# Side-chain swaps in a nanobody against a FeoA-like domain

The starting design is a 121-residue nanobody (VHH) that sits against its target, a ferrous iron transporter FeoA-like domain-containing protein, using all three CDR loops and part of its framework. All structures and outcomes described here are computed, not measured.

Target sequence: MPLAFAKSGDVLTVIRIGGSPKVRSHLENLGITLGAPITVVQNTPSGIIVNIRDSRVAISMEMANKIFVQ

Starting design: DVQLVESGGGLVQAGGSLRLSCAASGFFIFYGSAYWGRQAPGKGREWVSDIYDGGHPTYYASSVKGRFTISRDNAKNTLYLQMNNLKPEDTALYYCVKDLPTNYGDPDAVWGQGTQVTVSS

Co-folded model of the target and the binder:
């Protein structure tokens, strides 16, 4: 499931990362890697706020469509 | 130019079946991730199913699991959604989305315009 469809309070695991090598490298720098746990804090029209490694990260909807979770 | 075109929608009675097609042009459907979404009138978009490079794994929303099957034919450059045991709640505009790497010089994602599925009781 793309992260863009996730709801507030969801606890999810990254199963695939799409996009270009540049996009994948950027997401990895944020801590978004295969097997990483993500907690969805808030889904807004402008993007998704998640917890990764005890940090809140704002993810654009464009990037959220490239992160696949279960 | 890159494009996704959905087809196969229509009017069907509850319990019926439809097969949706999503034909890709300007890029290979095999490369990267693809998914089906749907939107019912007056509702938000709902995720339906995913497929990845190797054709596995496939994933489904709980509301369609066991009734819908996502597949693709790389030779025809086409993504499919087989929908069985259709319910009135499945009535929606169904659309496909393809994630593209920027290595093709194309947009990061390609969106189809959708095909309407209407399930009568």
């Amino acid at each position: 499931m793309p992260l863009a469809f996730a709801k507030s309070g969801d606890v999810l695991t990254v199963i695939r990362i799409g996009g270009s090598p540049k996009v994948r490298s950027h997401l990895e720098n944020l801590g978004i890697t295969l097997g990483a746990p993500i907690t969805v804090v808030q889904n807004t029209p402008s993007g998704i706020i998640v917890n990764i490694r005890d940090s809140r990260v704002a993810i654009s909807m464009e990037m959220a469509n490239k992160i696949f979770v279960q | 130019d890159v494009q996704l075109v959905e087809s196969g929608g229509g009017l069907v009675q509850a319990g019926g079946s439809l097969r949706l097609s999503c034909a890709a042009s300007g890029f290979f459907i095999f490369y990267g991730s693809a998914y089906w979404g749907r939107q019912a009138p007056g509702k938000g978009r709902e995720w339906v199913s995913d497929i990845y490079d190797g054709g596995h794994p496939t994933y489904y929303a709980s509301s369609v699991k066991g009734r819908f099957t996502i597949s693709r034919d790389n030779a025809k450059n086409t993504l499919y959604l087989q929908m069985n045991n259709l319910k009135p709640e499945d009535t929606a505009l169904y659309y496909c989305v393809k994630d593209l790497p920027t290595n093709y010089g194309d947009p990061d994602a390609v969106w189809g315009q959708g095909t309407q599925v209407t399930v009568s009781s």

Numbering is sequential along each chain and follows no antibody scheme. Binder Y35 (CDR1) rests on target P2 and F5 and hydrogen-bonds to N65, while framework W47 covers target M1, P2 and F5. Binder S33 (CDR1) meets target F68. In CDR2, D50 hydrogen-bonds to the target's M1 backbone, Y52 lies against target I15, R16 and F68, and Y59 contacts target I15. In CDR3, D99 contacts target G18 and hydrogen-bonds to the G19 backbone, and D108 forms a salt bridge with target K66, close to the like-charged target E62.

(1) Under N103→W/D108→R, predicted affinity for the target goes down, and the starting design is kept. In CDR3, N103 only grazes target P21, whereas D108 pairs with target K66. The variant has no reliable pose. Arginine would put a positive charge beside that lysine, a plausible cost, but its effect cannot be separated from that of the bulky tryptophan.

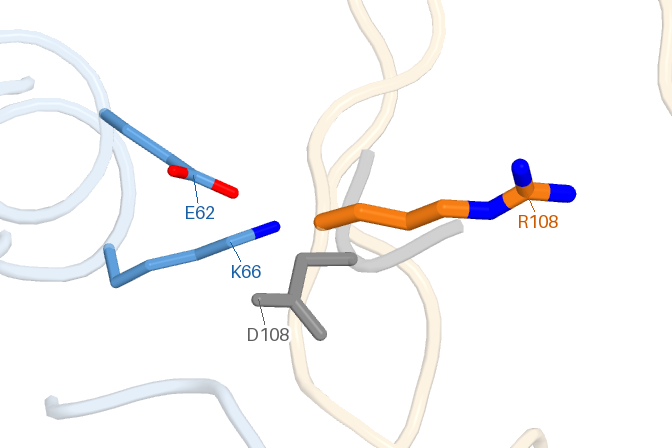
Binder D108→R beside target E62 and K66, with the old side chain in gray, the new one in orange and target residues in blue. In every panel, a dashed line is a polar contact in that particular model; a bond that most other predictions lack is treated as absent in the text.

(2) Carrying D50→L/D108→E, the modelled complex appears less stable than that of the starting design, and both swaps are dropped. A leucine side chain cannot replace the hydrogen bond from binder D50 to the target's M1 backbone. Glutamate keeps the charge facing target K66 but extends it by a carbon. Either change could matter, and the new placement is too uncertain to tell.

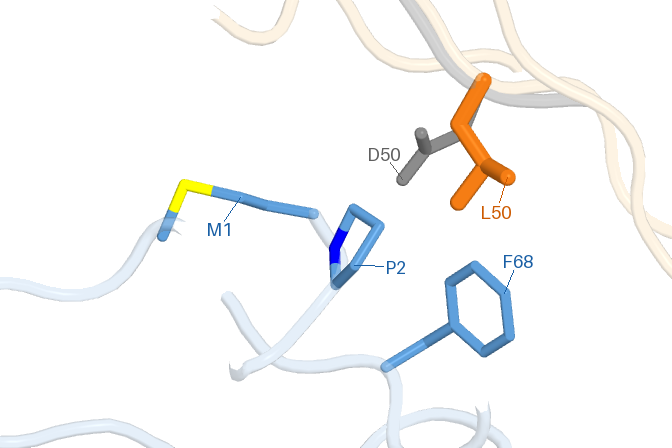
Binder D50→L, overlaid on the earlier design's pose, with target M1, P2 and F68.

(3) In the Y35→K/D99→E variant, interaction with the target is predicted to be disfavoured relative to the starting design, which stays. Lysine removes the binder ring lying on target P2 and F5, and the longer glutamate may misalign the hydrogen bond to the target's G19 backbone. Both readings rest on the old contacts, since the variant cannot be placed with confidence.

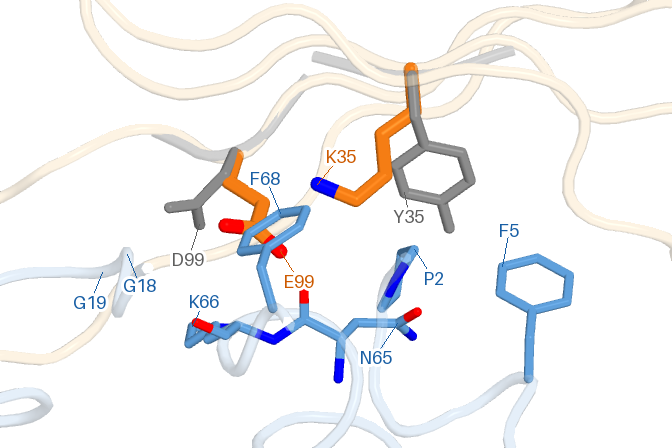
Binder Y35→K/D99→E, overlaid on the earlier pose, with target P2, F5, G18, G19, N65, K66 and F68.

(4) As computed, D50→W/D108→H is a loss for binding against the starting design and is not kept. No dependable pose emerges. Tryptophan may be too large for the space where binder D50 meets target M1, and a mostly neutral histidine would be a poor substitute for aspartate opposite target K66.

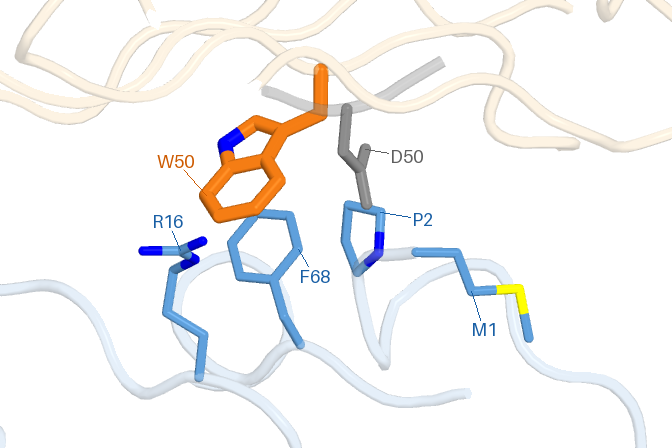
Binder D50→W with target M1, P2, R16 and F68.

(5) The S33→I/Y52→F variant, set against the starting design, is a stronger predicted binder and becomes the best design so far. Binder I33 keeps the serine's contact with target F68 and also reaches R16. Binder F52 holds target I15, R16 and F68 without the tyrosine hydroxyl, and binder Y35 gains contact with F68. Fuller nonpolar coverage of this target ring probably helps, although neither swap is tested alone.

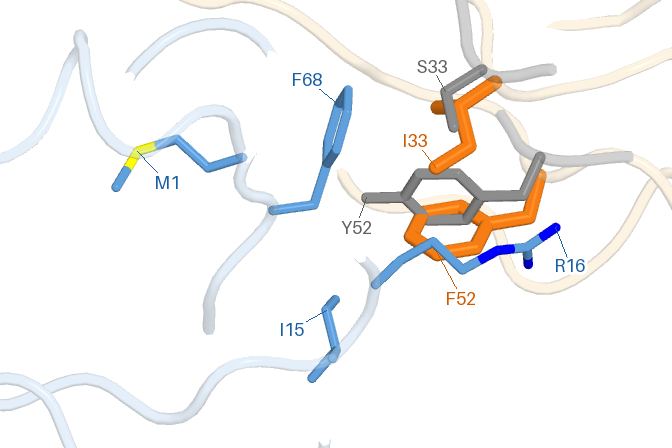
Binder S33→I/Y52→F with target M1, I15, R16 and F68.

(6) Under F52→Q/D99→T, predicted affinity falls far below that of the best design so far, and the variant is discarded. Its binding geometry is unresolved. Glutamine puts a flexible, polar amide where the binder's ring lies on target I15, R16 and F68. Threonine removes the carboxylate beside target G18 and G19, so separate parts of the interface may be weakened together.

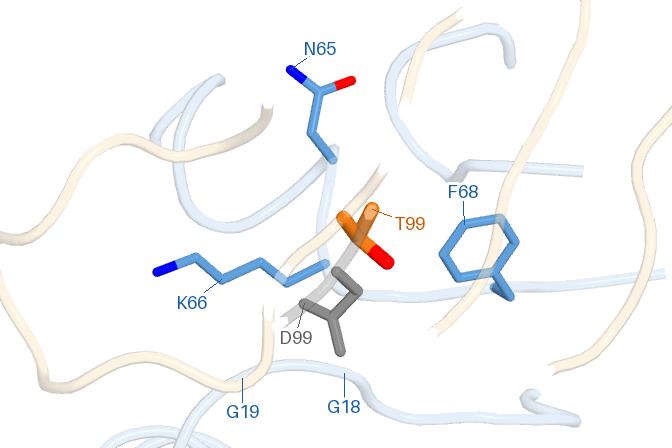
Binder D99→T with target G18, G19, N65, K66 and F68.

(7) Carrying D53→P, the complex is predicted to be less stable, so aspartate stays. In the best design so far, this CDR2 residue forms a salt bridge with target R16, while the variant yields no trustworthy pose. The loss belongs to this one swap, but it could reflect the missing charge, proline's restriction of the loop backbone, or both.

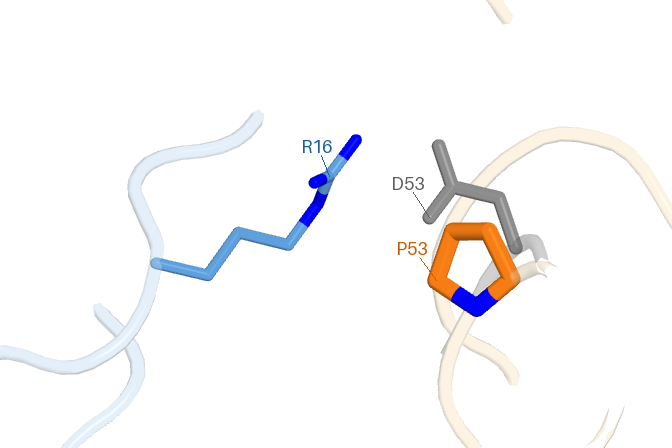
Binder D53→P with target R16.

(8) With F30→G/Y59→H, the modelled interaction is favoured over that of the best design so far, and both swaps are carried forward. Position 30 in CDR1 has no persistent target contact as either residue. Binder Y59 at this stage rests on target I15 and hydrogen-bonds to Q70, whereas H59 only brushes them. These lighter contacts do not explain the gain.

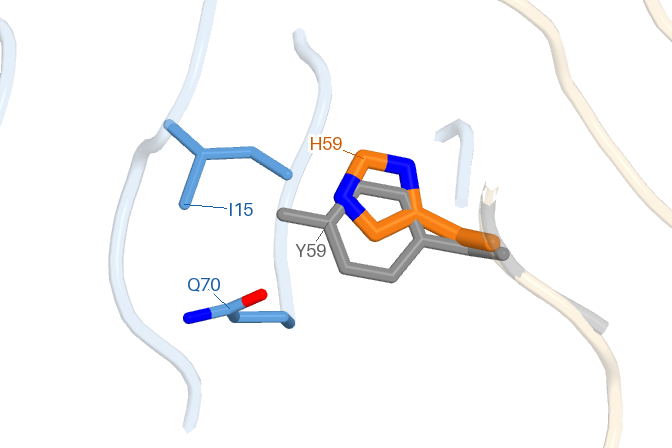
Binder Y59→H with target I15 and Q70.

(9) By prediction, D53→Y/D99→T is a large loss for binding, and variant 8 remains the best design so far. The binder gives up the charge paired with target R16 and the aspartate that hydrogen-bonds to the target's G19 backbone. The new contacts cannot be assigned, but the result agrees with the earlier losses involving these positions.

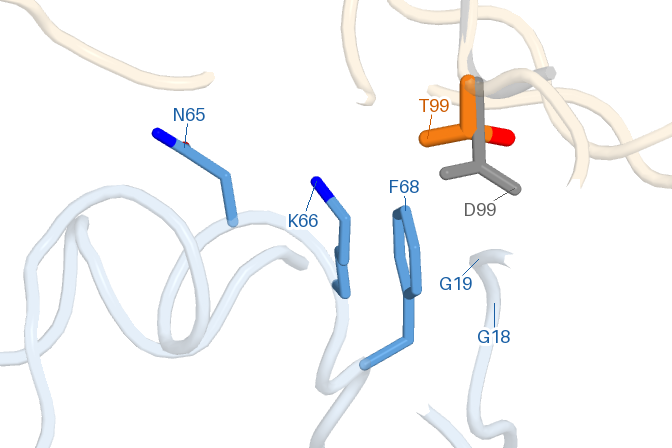
Binder D99→T, overlaid on the earlier pose, with target G18, G19, N65, K66 and F68.

(10) The L100→S variant, set against the best design so far, is a weaker predicted binder and is dropped. In CDR3, L100 skims target G19 and S20, while serine makes no lasting contact. The salt bridge from binder D108 to target K66 also disappears. This suggests that leucine helps hold the loop in shape despite touching little of the target itself.

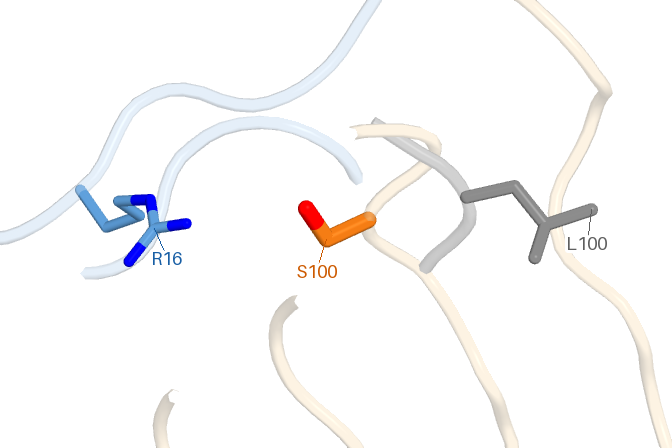
Binder L100→S, with the earlier binder overlaid on the new pose and target R16 drawn.

(11) Under P101→K/D108→W, computed affinity drops steeply, leaving the best design so far unchanged. Binder P101 lightly touches target G19, S20, P21 and R24, and binder D108 pairs with target K66. Lysine would loosen CDR3 and bring positive charge near target R24, while tryptophan cannot form the salt bridge. Without a credible pose for the variant, these explanations remain inferences.

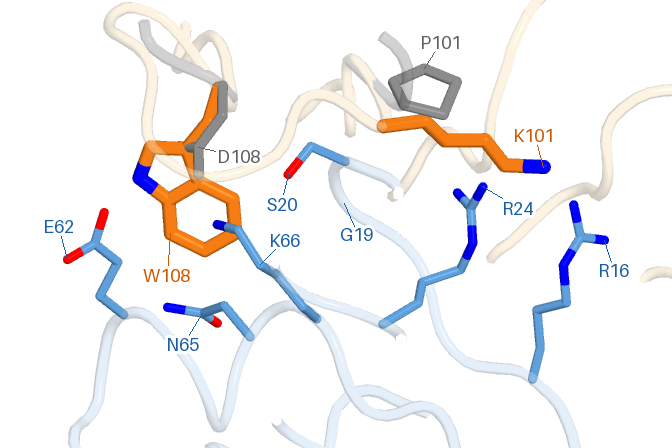
Binder P101→K/D108→W, overlaid on the earlier pose, with target R16, G19, S20, R24, E62, N65 and K66.

(12) Carrying G55→D, the modelled complex appears more stable than that of the best design so far, and the swap is kept. Neither glycine nor aspartate at this CDR2 position touches the target consistently, so direct contacts give no explanation. Aspartate might limit loop flexibility or add longer-range attraction to the target's basic residues.

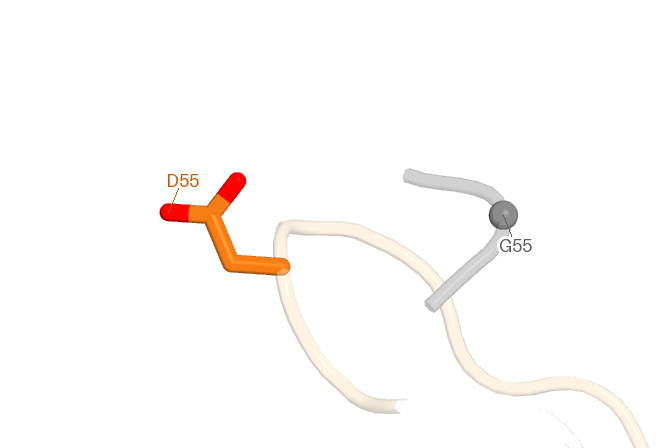
Binder G55→D, with the earlier binder overlaid on the new pose and no target residue near enough to draw.

(13) In the H59→M/P101→N variant, interaction is expected to be disfavoured relative to variant 12, which stays. Binder H59 by now rests on target I15, and methionine does the same. Binder N101, like the proline, grazes target G19 and S20, and it also brushes P21. Binder D108 is no longer close to target E62, which should if anything help. The contacts leave the loss unexplained, although the missing rigidity of proline is one possibility.

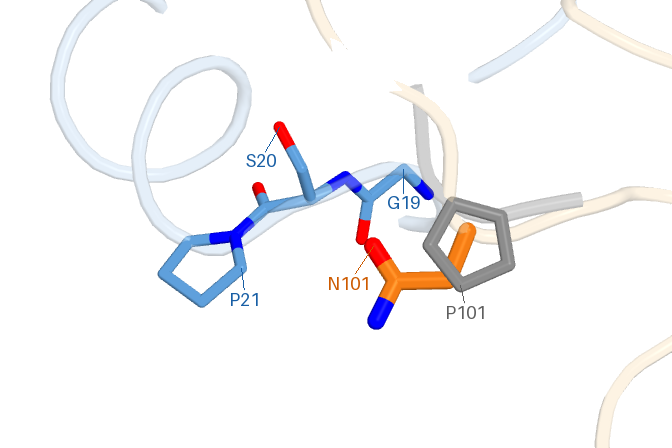
Binder P101→N with target G19, S20 and P21.

(14) As modelled, F52→E/H56→D is a large loss for binding against the best design so far, and neither swap is retained. In CDR2, F52 covers target I15, R16 and F68, while H56 only just reaches R16. Acids might seem suited to that arginine, but the variant finds no well-defined pose. A likely cost is the exchange of an aromatic ring for a charge against nonpolar I15 and F68.

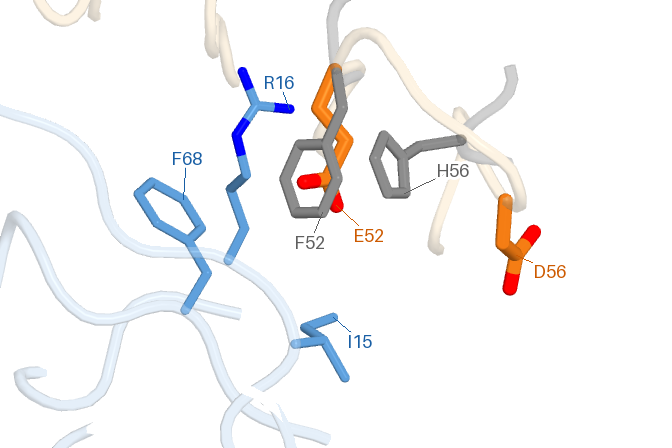
Binder F52→E/H56→D, overlaid on the earlier pose, with target I15, R16 and F68.

(15) The Y35→V/T102→F variant, set against the best design so far, is a far weaker predicted binder and is discarded. Binder Y35 spans target P2, F5 and F68, but valine reaches only P2. In CDR3, F102 lies on target S20 and P21, where threonine merely skims S20. New hydrogen bonds link binder D106 to target S20 and the backbone of binder R45 to target K7. However, binder W47 loses target P2, and binder D99 loses its bond to target G19. The added contacts apparently cannot make up for disruption of the original ones.

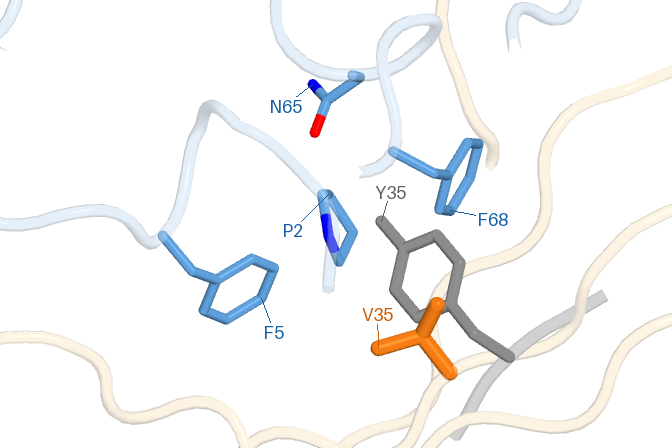
Binder Y35→V with target P2, F5, N65 and F68.

(16) Under D50→G/F52→M, predicted affinity goes down sharply, and variant 12 remains the best design so far. Glycine has no side chain to bond with the target's M1 backbone. Methionine is nonpolar but lacks the flat ring that meets target I15, R16 and F68. Hydrophobicity alone may therefore be insufficient at binder position 52, although the paired swap and an uncertain pose leave this open.

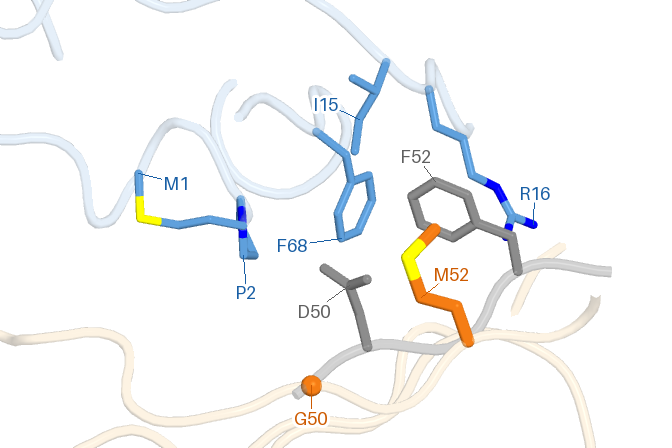
Binder D50→G/F52→M with target M1, P2, I15, R16 and F68.

(17) Carrying F28→T/G105→I, the computed complex appears more stable than that of the best design so far, and both swaps are adopted. Neither position 28 in CDR1 nor position 105 in CDR3 makes sustained contact with the target, before or after. An indirect effect on loop shape is possible, but contacts at these positions do not account for the gain.

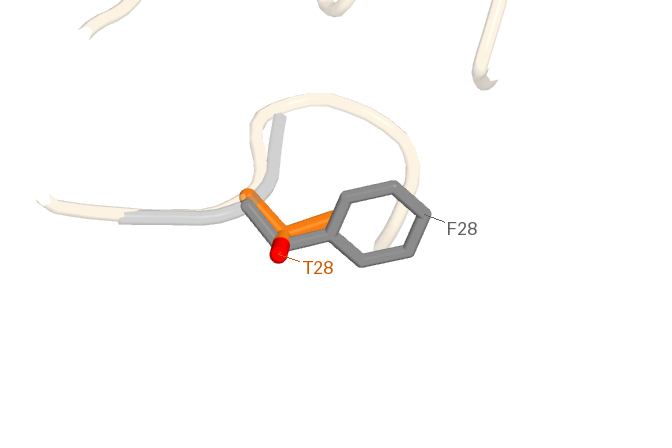
Binder F28→T, with no target residue near enough to draw.

The best design overall is variant 17, which carries F28→T/F30→G/S33→I/Y52→F/G55→D/Y59→H/G105→I. It is predicted to bind far better than the starting design, and its interface is modelled with moderate confidence. In its CDR3, D99 now forms the salt bridge with target K66, P101 rests on target G19 and P107 on target E62. Binder D108 remains near E62 but no longer pairs with K66.

Final design: DVQLVESGGGLVQAGGSLRLSCAASGFTIGYGIAYWGRQAPGKGREWVSDIFDGDHPTHYASSVKGRFTISRDNAKNTLYLQMNNLKPEDTALYYCVKDLPTNYIDPDAVWGQGTQVTVSS

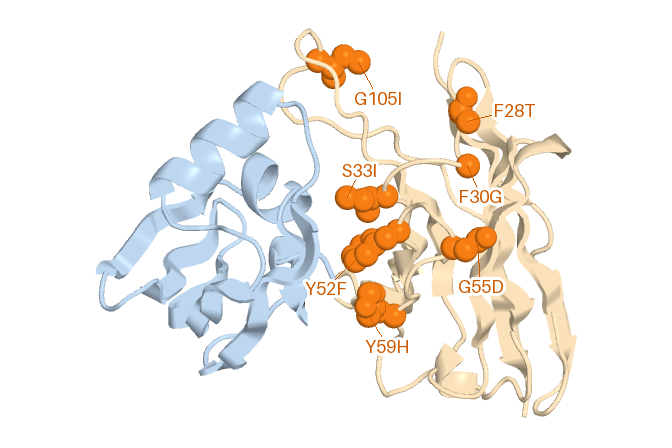
The whole final complex, with the target in pale blue, the binder in pale orange and side chains that differ from the start as orange spheres.

For this target, the predictions favour a binder that covers the nonpolar surface formed by M1, P2, F5, I15 and F68. Aromatic binder residues Y35, W47 and F52 do this, together with branched, aliphatic I33. Around them, the favoured design keeps short acidic side chains: D50 for the target's M1 backbone, D53 for target R16, and D99 for the target's G19 backbone and K66. Of these positions, only 53 is tested alone, and W47 is never varied.

The predictions also favour keeping L100, P101 and D108 in CDR3, possibly in part for loop shape. They argue against removing the rings at binder positions 35 and 52, putting polar or charged groups against target I15 and F68, or replacing the interface aspartates, even with glutamate, although most of this evidence comes from paired swaps. There appears to be more room for change at binder positions 28, 30, 55, 59 and 105, at or beyond the edge of the interface, where swaps accompany predicted gains that direct contacts do not explain.